Scientist: The site on the clostridial endoribonuclease YbeY mixes exposed aromatic rings with acidic side chains and a cluster of histidines. How does a binder cover the greasy parts without stranding polar groups away from water?

The target sequence is MIEISMETVAPGGLDVEGAIGRAGQFALEQEGQGDAWLSVQVVDDEAIRVLNRDFRALDRPTDVLSFPMEEGAQIAAIPDGFLGDIVISLDKALAQAMEYGHSPVRELSFLTVHGVLHLLGYDHMEPGEAAQMYSRQEEILEKMGVLR

The starting minibinder is SDEVRADQLERIGTIFGLAIHLMETAVRNAELAKEMGKSEETVRKFAEAAVYYFKLIEKMYDLYRFYIEGGEDLADLIEELRKLFKVKA

This is the structural model for those sequences.
């Protein structure tokens, strides 16, 4: 289950919530996690820049940030099936779609799948991890029928 | 310096702001799910997420009080607050 919060205004004629919802749910199902749930916040470049600065010490916008739930923290039991939160910059998604020659739907789908895989424990800090994660992203997007 | 302290307090505010926003989003989603007639299980899941983030904020506030009341270095507080989150890009 994908719960989406729009914190910025989408262009007319672009179903941002639909694109993210379909891509996120499909990615969960492909990973055998169809009963899992997560939230997505859609923000502008300034909002994600502040988060990137304060959580990663990188004072620049990025396209997506993922906040996985941490087990074993001295806070509380993690709700069953809750994977955490994803933050997507709509500004970055639209700019990258234009730069790469992709549709906005394709780019939003890519960023959503990327964020979902991070919440599921995939990473790309090591070359072997990167190859595995990016290969899985590509497989999921191909199965969705979303054009490159 | 006062400028360094002001910057540190702003950064602390950003980290708290994320946790508060996540809690408020979970509360709003629980309320919306109830209004839309979604299952009691769906409503409960969002309510449980709100409780989780509320408890996270309580822990963050305890850390804040410890550092402020102890006159401790706010840079250390910022690092302790960041450790409560995992972030990936």

Colleague: It approaches mainly with its first two helices and its C-terminal tail. Every structure and binding change here is a computed prediction, unconfirmed by measurement. Each mutant carries swaps in the binder and is compared with the baseline, the best design so far.

Scientist: What do I15M, in the first helix, and K88Y, in the tail, do?

Colleague: Ile15 touches target Phe55, while Lys88 lies against target Pro68 and His118 and pairs backbones with Ser66. The mutant ranks better and becomes the baseline. Those contacts persist, and Tyr88 trades a hydrogen bond to target Tyr122 for contact with Asp123. Its ring may cover this patch better, though either swap could be responsible.

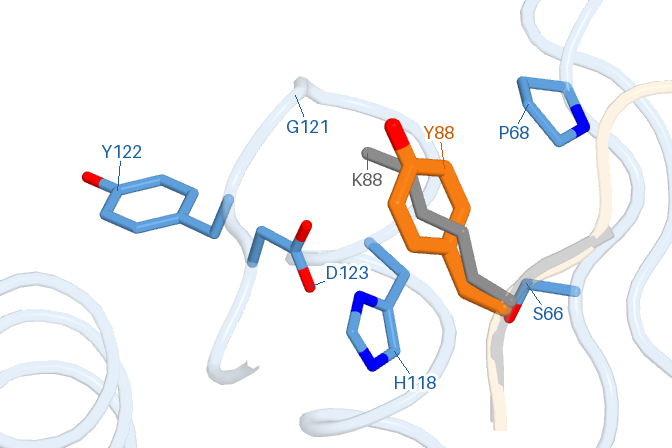
K88Y near target Ser66, Pro68 and His118, with the old side chain gray, the new one orange and target residues blue. These views use one predicted model apiece and draw its polar contacts as dashes; the text follows the consensus of the predictions, so the two can differ.

Scientist: And its neighbors, V87Y with A89G?

Colleague: Val87 nestles among target Phe55, Arg56, Leu65 and Phe67. Ala89 touches target Arg56, and its backbone hydrogen-bonds to His114, His118 and His124. This pair ranks far worse. Tyr87 bonds to the target's Phe55 backbone but loses Leu65, and Gly89 loses Arg56 and His124. The ring may fit poorly, or glycine may loosen the tail.

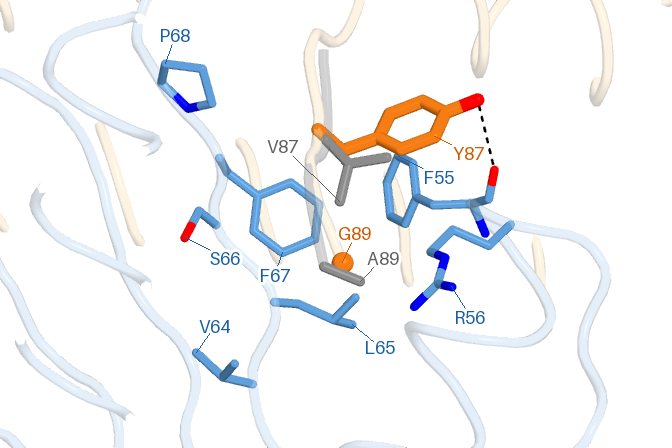
V87Y and A89G beside target Phe55, Arg56 and Phe67.

Scientist: What about N29F alone, in the first helix?

Colleague: Asn29 touches only target Glu3. The swap is predicted to stabilize the complex greatly, and it is kept. Phe29 additionally reaches target Trp37, Leu38 and Phe82, and the binder shifts, bringing its Leu22, Thr25 and Ala26 onto that same Phe82. The ring probably buries a hydrophobic patch that the small amide leaves exposed.

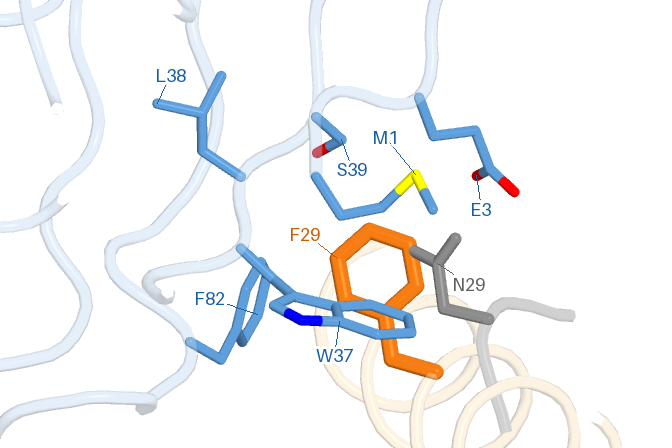
N29F among target Glu3, Trp37, Leu38 and Phe82.

Scientist: Suppose F29M comes with A89V.

Colleague: Phe29 holds that patch, while Ala89 meets target Arg56 and His114. The mutant underperforms badly in silico. Met29 lets go of target Trp37 and Leu38, although Val89 adds Thr62 and backbone bonds to His118 and His124. Losing the ring is the likelier cause, but it isn't isolated.

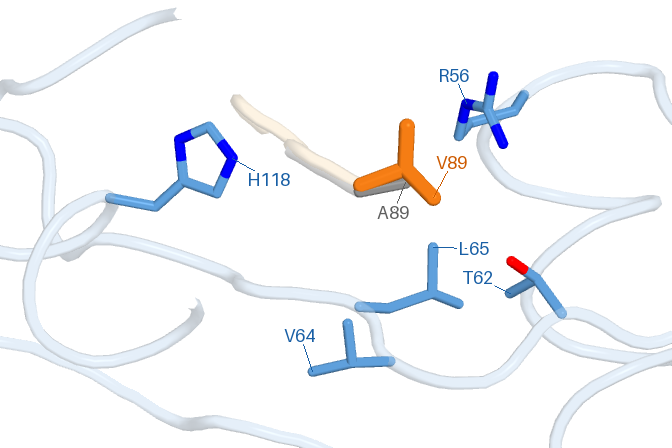
A89V near target Arg56, Thr62 and His118.

Scientist: How do M36L in the first helix and A49Y in the second fare?

Colleague: Met36 rests on target Trp37, and Ala49 on target Met69 and Phe82. Together the swaps are predicted to impair binding. Leu36 only grazes the target, while Tyr49 adds target Gly81. Poorer packing at 36 or crowding at 49 could explain it.

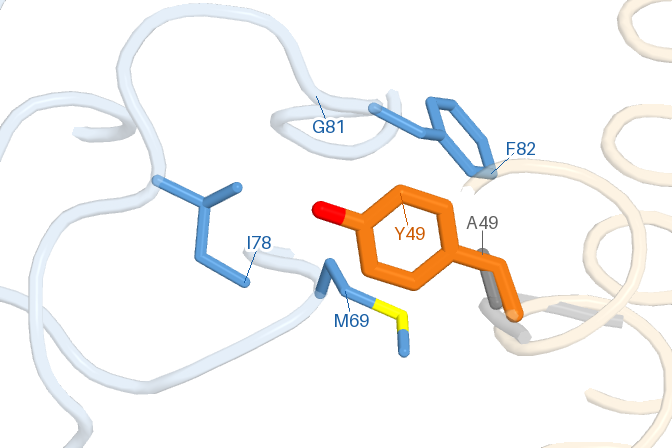
A49Y beside target Met69, Gly81 and Phe82.

Scientist: And Y53V, further along the second helix?

Colleague: Tyr53 contacts target Met69 and Phe82. The ranking is about the same, so the baseline stays. Val53 retains only the methionine contact, suggesting that the ring contributes little.

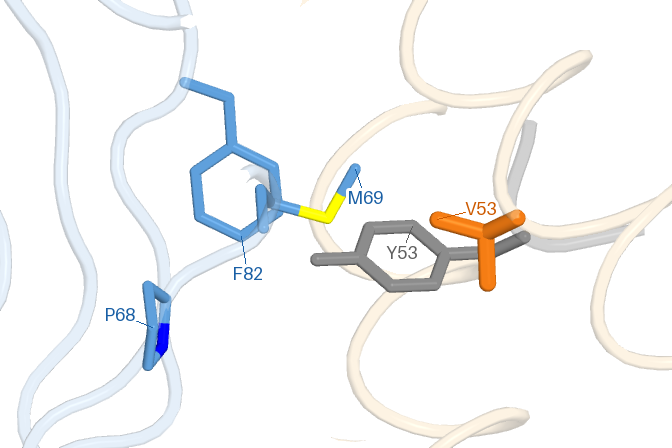
Y53V near target Met69 and Phe82.

Scientist: What happens with M15F and A33F, both in the first helix?

Colleague: Met15 touches target Asp54 and Phe55, and Ala33 touches target Trp37. The mutant ranks worse. Both rings keep those partners, but binder Ala26, Arg28 and Leu32 lose contacts, so the added bulk may disturb how the helix sits.

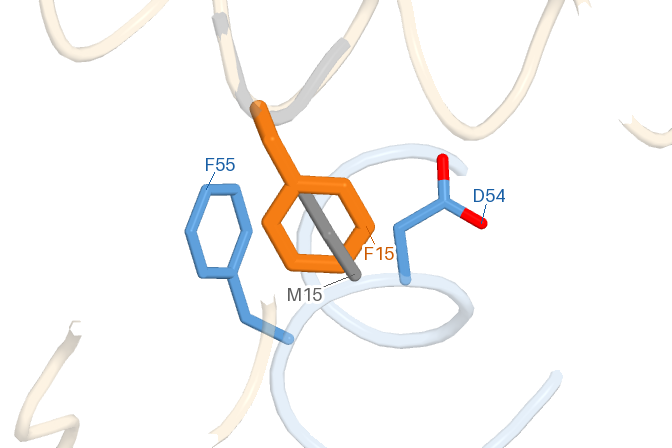
M15F against target Asp54 and Phe55.

Scientist: What if Y53V is paired with R28H?

Colleague: Arg28, in the first helix, forms a salt bridge with target Glu3, and Tyr53 sits as before. Predicted binding is essentially unchanged, and neither swap is kept. Val53 again loses target Phe82. His28 hydrogen-bonds to target Glu3, perhaps standing in for the charge pair.

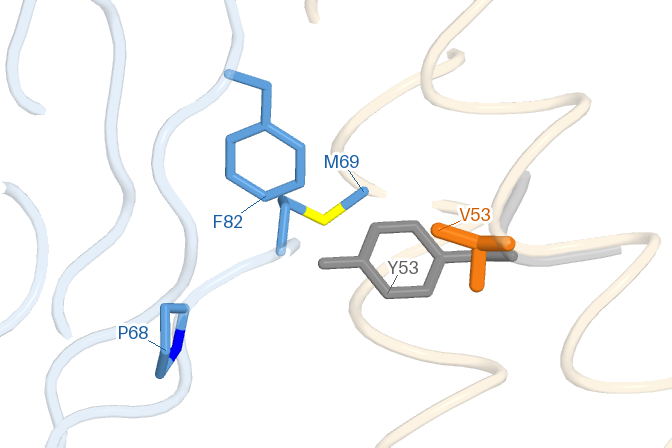
Y53V with target Pro68, Met69 and Phe82.

Scientist: And F29L by itself?

Colleague: Phe29 spans target Glu3, Trp37, Leu38 and Phe82. Leucine is predicted to destabilize the complex. It misses target Leu38, and binder Ala26 leaves target Phe82. Methionine shows the same losses, so the broad ring seems to offer more than hydrophobicity alone.

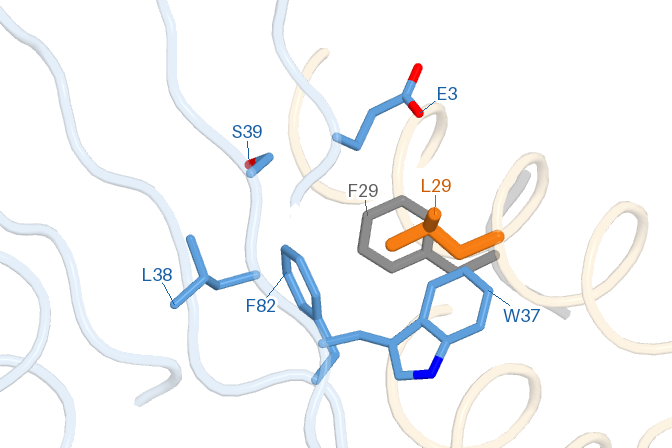
F29L among target Trp37, Leu38 and Phe82.

Scientist: How about R11N, A33M and Y52L, across the first two helices?

Colleague: Arg11 makes a salt bridge with target Asp54 but lies near its like-charged Arg53. Ala33 touches target Trp37, and Tyr52 bonds to the target's Met69 backbone. The mutant performs about equally in silico and is set aside. The new residues still touch their main partners, without the bridge or hydrogen bond. A new salt bridge from binder Glu10 to target Arg53 may compensate.

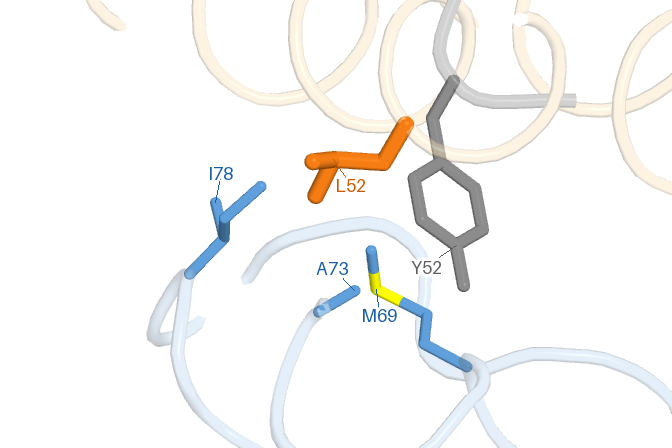
Y52L near target Met69, Ala73 and Ile78.

Scientist: Take K45N and F46L in the second helix, with K86P in the tail.

Colleague: Lys45 bonds to the target's Pro79 backbone, and Phe46 touches target Trp37, Gly81 and Phe82. Lys86 meets target Pro68 and pairs with Glu71. The trio is predicted to improve binding and joins the baseline. Asn45 touches target Ile78 and hydrogen-bonds to Asp80, Leu46 keeps both aromatic partners, and Pro86 rests against target Pro68 and Glu71. Proline may stiffen the tail usefully, but no swap can be credited alone.

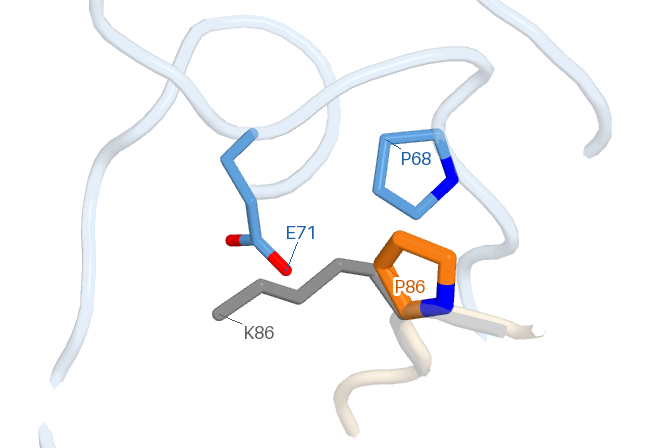
K86P beside target Pro68 and Glu71.

Scientist: What do M15L and L32F do in the first helix?

Colleague: Met15 contacts target Asp54 and Phe55, and Leu32 contacts target Met1 and Trp37. The mutant ranks level with the baseline, which stands. Leu15 keeps only the phenylalanine contact and Phe32 keeps both partners, so hydrophobic coverage is probably similar.

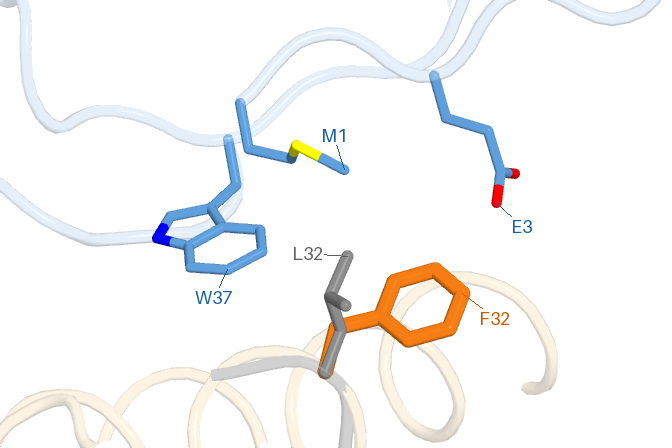
L32F near target Met1, Glu3 and Trp37.

Scientist: And M15W with T42Y?

Colleague: Met15 sits as before, while Thr42, in the second helix, touches target Trp37 and hydrogen-bonds to Asp80. This one underperforms in silico. Trp15 finds no new partner. Tyr42 bonds to target Trp37 and the Asp35 backbone, but neither it nor binder Asn45 now bonds to target Asp80, which may be a poor exchange.

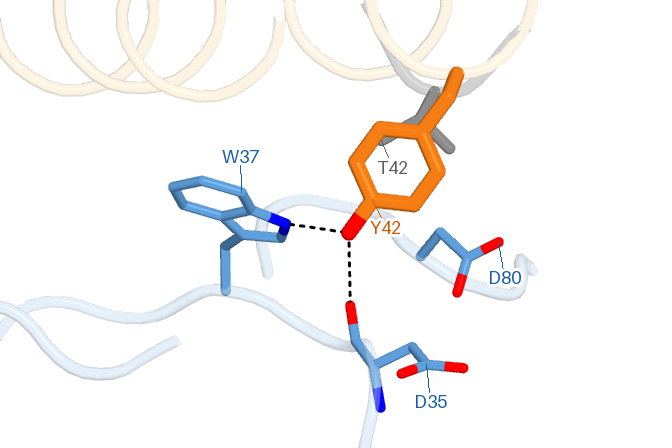
T42Y among target Asp35, Trp37 and Asp80.

Scientist: How about L22Y and A33S, in the first helix?

Colleague: Leu22 leans on target Phe82, and Ala33 on target Trp37. The pair is predicted to destabilize the complex. Ser33 keeps its partner, but Tyr22 moves to target Phe67 and Asp85, and binder Thr25 also leaves target Phe82. Uncovering that ring may be the cost.

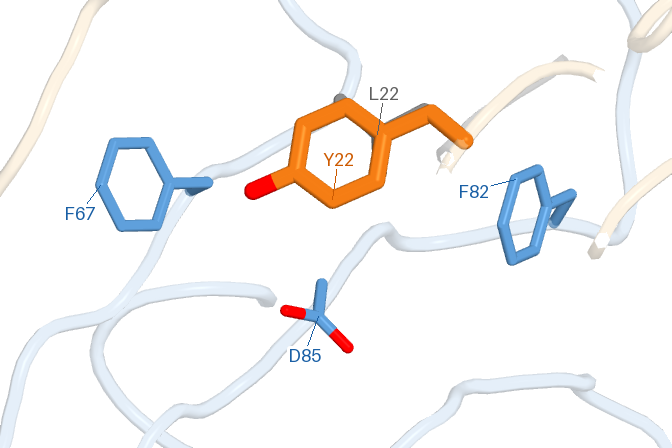
L22Y near target Phe67, Phe82 and Asp85.

Scientist: What comes of L46Y with Y53K?

Colleague: Leu46 touches target Trp37 and Phe82, and Tyr53 touches target Met69 and Phe82. The mutant ranks worse. Tyr46 adds hydrogen bonds to target Trp37 and the Asp80 backbone, while binder Lys53 and Leu22 lose target Phe82. Valine at 53 loses that contact harmlessly, so the new charge or the tyrosine seems the likelier problem.

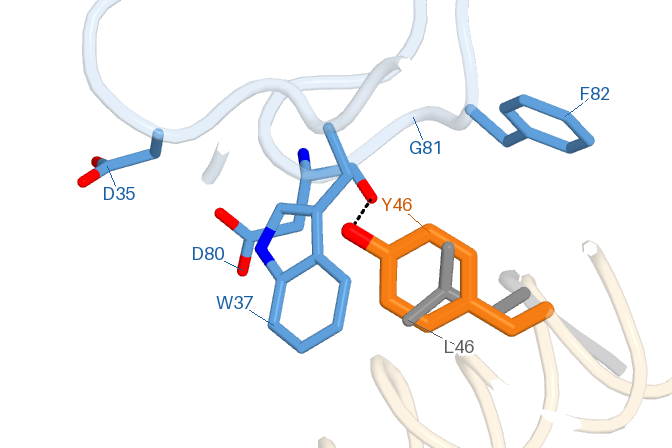
L46Y beside target Trp37, Asp80 and Phe82.

Scientist: And R82Y in the third helix, with F85K in the tail?

Colleague: Binder Arg82 and Phe85 both lie against target Phe55, and the arginine bonds to the target's Asp54 backbone. The swaps are predicted to impair binding severely. Tyr82 makes no lasting contact, and Lys85 merely brushes target Pro68. Stripping cover from target Phe55 probably matters, though the two effects can't be separated.

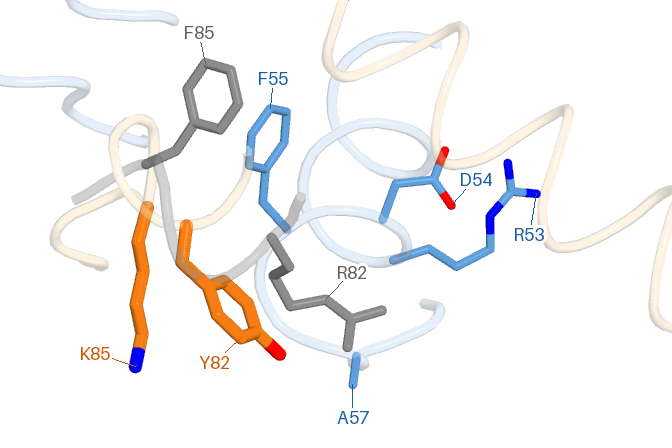
R82Y and F85K near target Asp54 and Phe55.

Scientist: What about combining M15L, L46Y and Y88K?

Colleague: Met15 and Leu46 sit as before. Tyr88 touches target Pro68, His118 and Asp123 and hydrogen-bonds to Glu71. The combination ranks far worse. Leu15 loses target Asp54, and Tyr46 bonds to target Trp37. Lys88 keeps the backbone pairing and gains a salt bridge to target Asp123, but loses Pro68 and Glu71. That hints at the value of Tyr88, although Tyr46 also appears in another losing mutant.

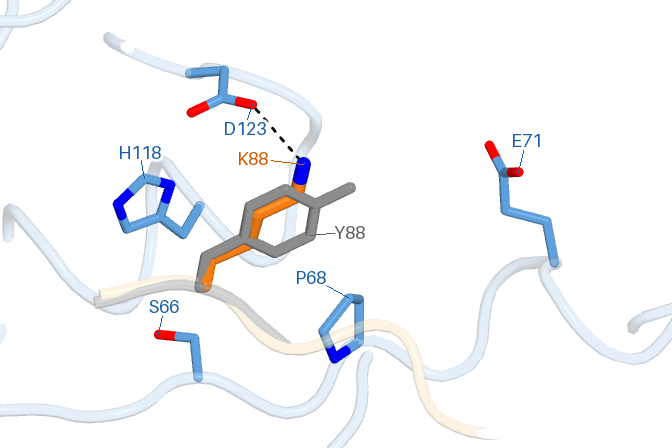
Y88K among target Pro68, Glu71, His118 and Asp123.

Scientist: And L32Y alone?

Colleague: Leu32 contacts target Met1 and Trp37. Predicted binding hardly moves, so leucine stays. Tyr32 keeps both contacts and hydrogen-bonds to target Glu3, perhaps only repaying the bonds both groups give up with water.

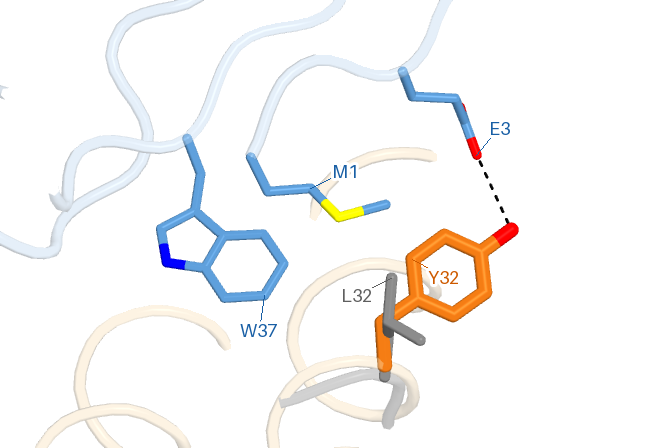
L32Y beside target Met1, Glu3 and Trp37.

Scientist: What do A33W and A89T do?

Colleague: Ala33 touches target Trp37, and the Ala89 backbone bonds to target His114 and His118. In silico, the mutant underperforms. Thr89 adds hydrogen bonds to target Thr62 and the Val64 backbone. Trp33 keeps target Trp37, but binder Leu32 and Lys38 lose it, so the large ring may displace its neighbors.

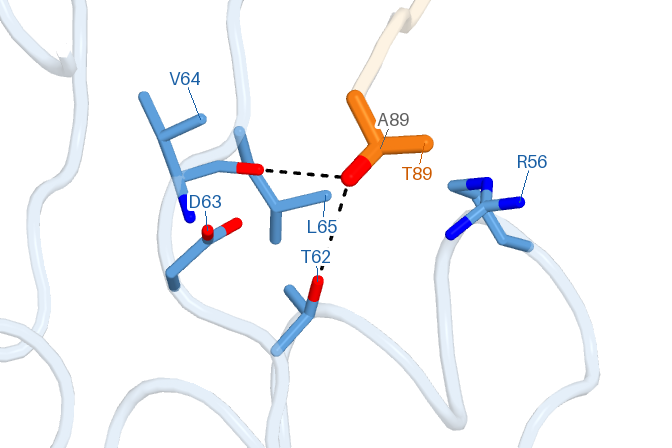
A89T near target Arg56, Thr62 and Val64.

Scientist: Which design is best overall?

Colleague: The one carrying I15M, N29F, K45N, F46L, K86P and K88Y. It ranks far better than the start, with a confidently predicted interface.

Its sequence is SDEVRADQLERIGTMFGLAIHLMETAVRFAELAKEMGKSEETVRNLAEAAVYYFKLIEKMYDLYRFYIEGGEDLADLIEELRKLFPVYA

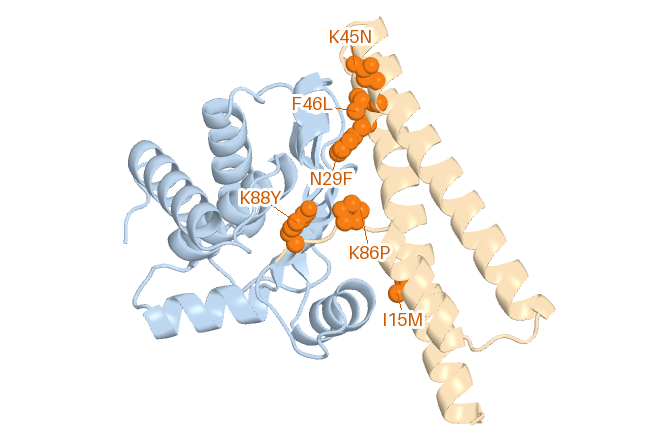
The final complex, with the target pale blue, the binder pale orange and side chains that differ from the start as orange spheres.

Scientist: So what does this target want from a binder?

Colleague: The predictions favor hydrophobic cover on two aromatic patches. At target Trp37 and Phe82, the clearest preference is phenylalanine at binder position 29, with Leu22 and Leu46 alongside. Target Phe55 is covered by binder Met15, Leu18, Arg82, Phe85 and Val87. The favored tail has Pro86, then Tyr88 pairing backbones with target Ser66, and Ala89 presenting its backbone to the target's histidines. Apart from position 29, these preferences rest on combined swaps or modelled contacts.

Binder position 32 tolerates aromatic rings, and 53 tolerates valine. The predictions discourage replacing Phe29 with an aliphatic residue and, less certainly, uncovering target Phe55 or putting large rings at binder positions 15, 33, 49 and 87. Extra hydrogen bonds alone bring no dependable predicted gain, especially when existing contacts are lost.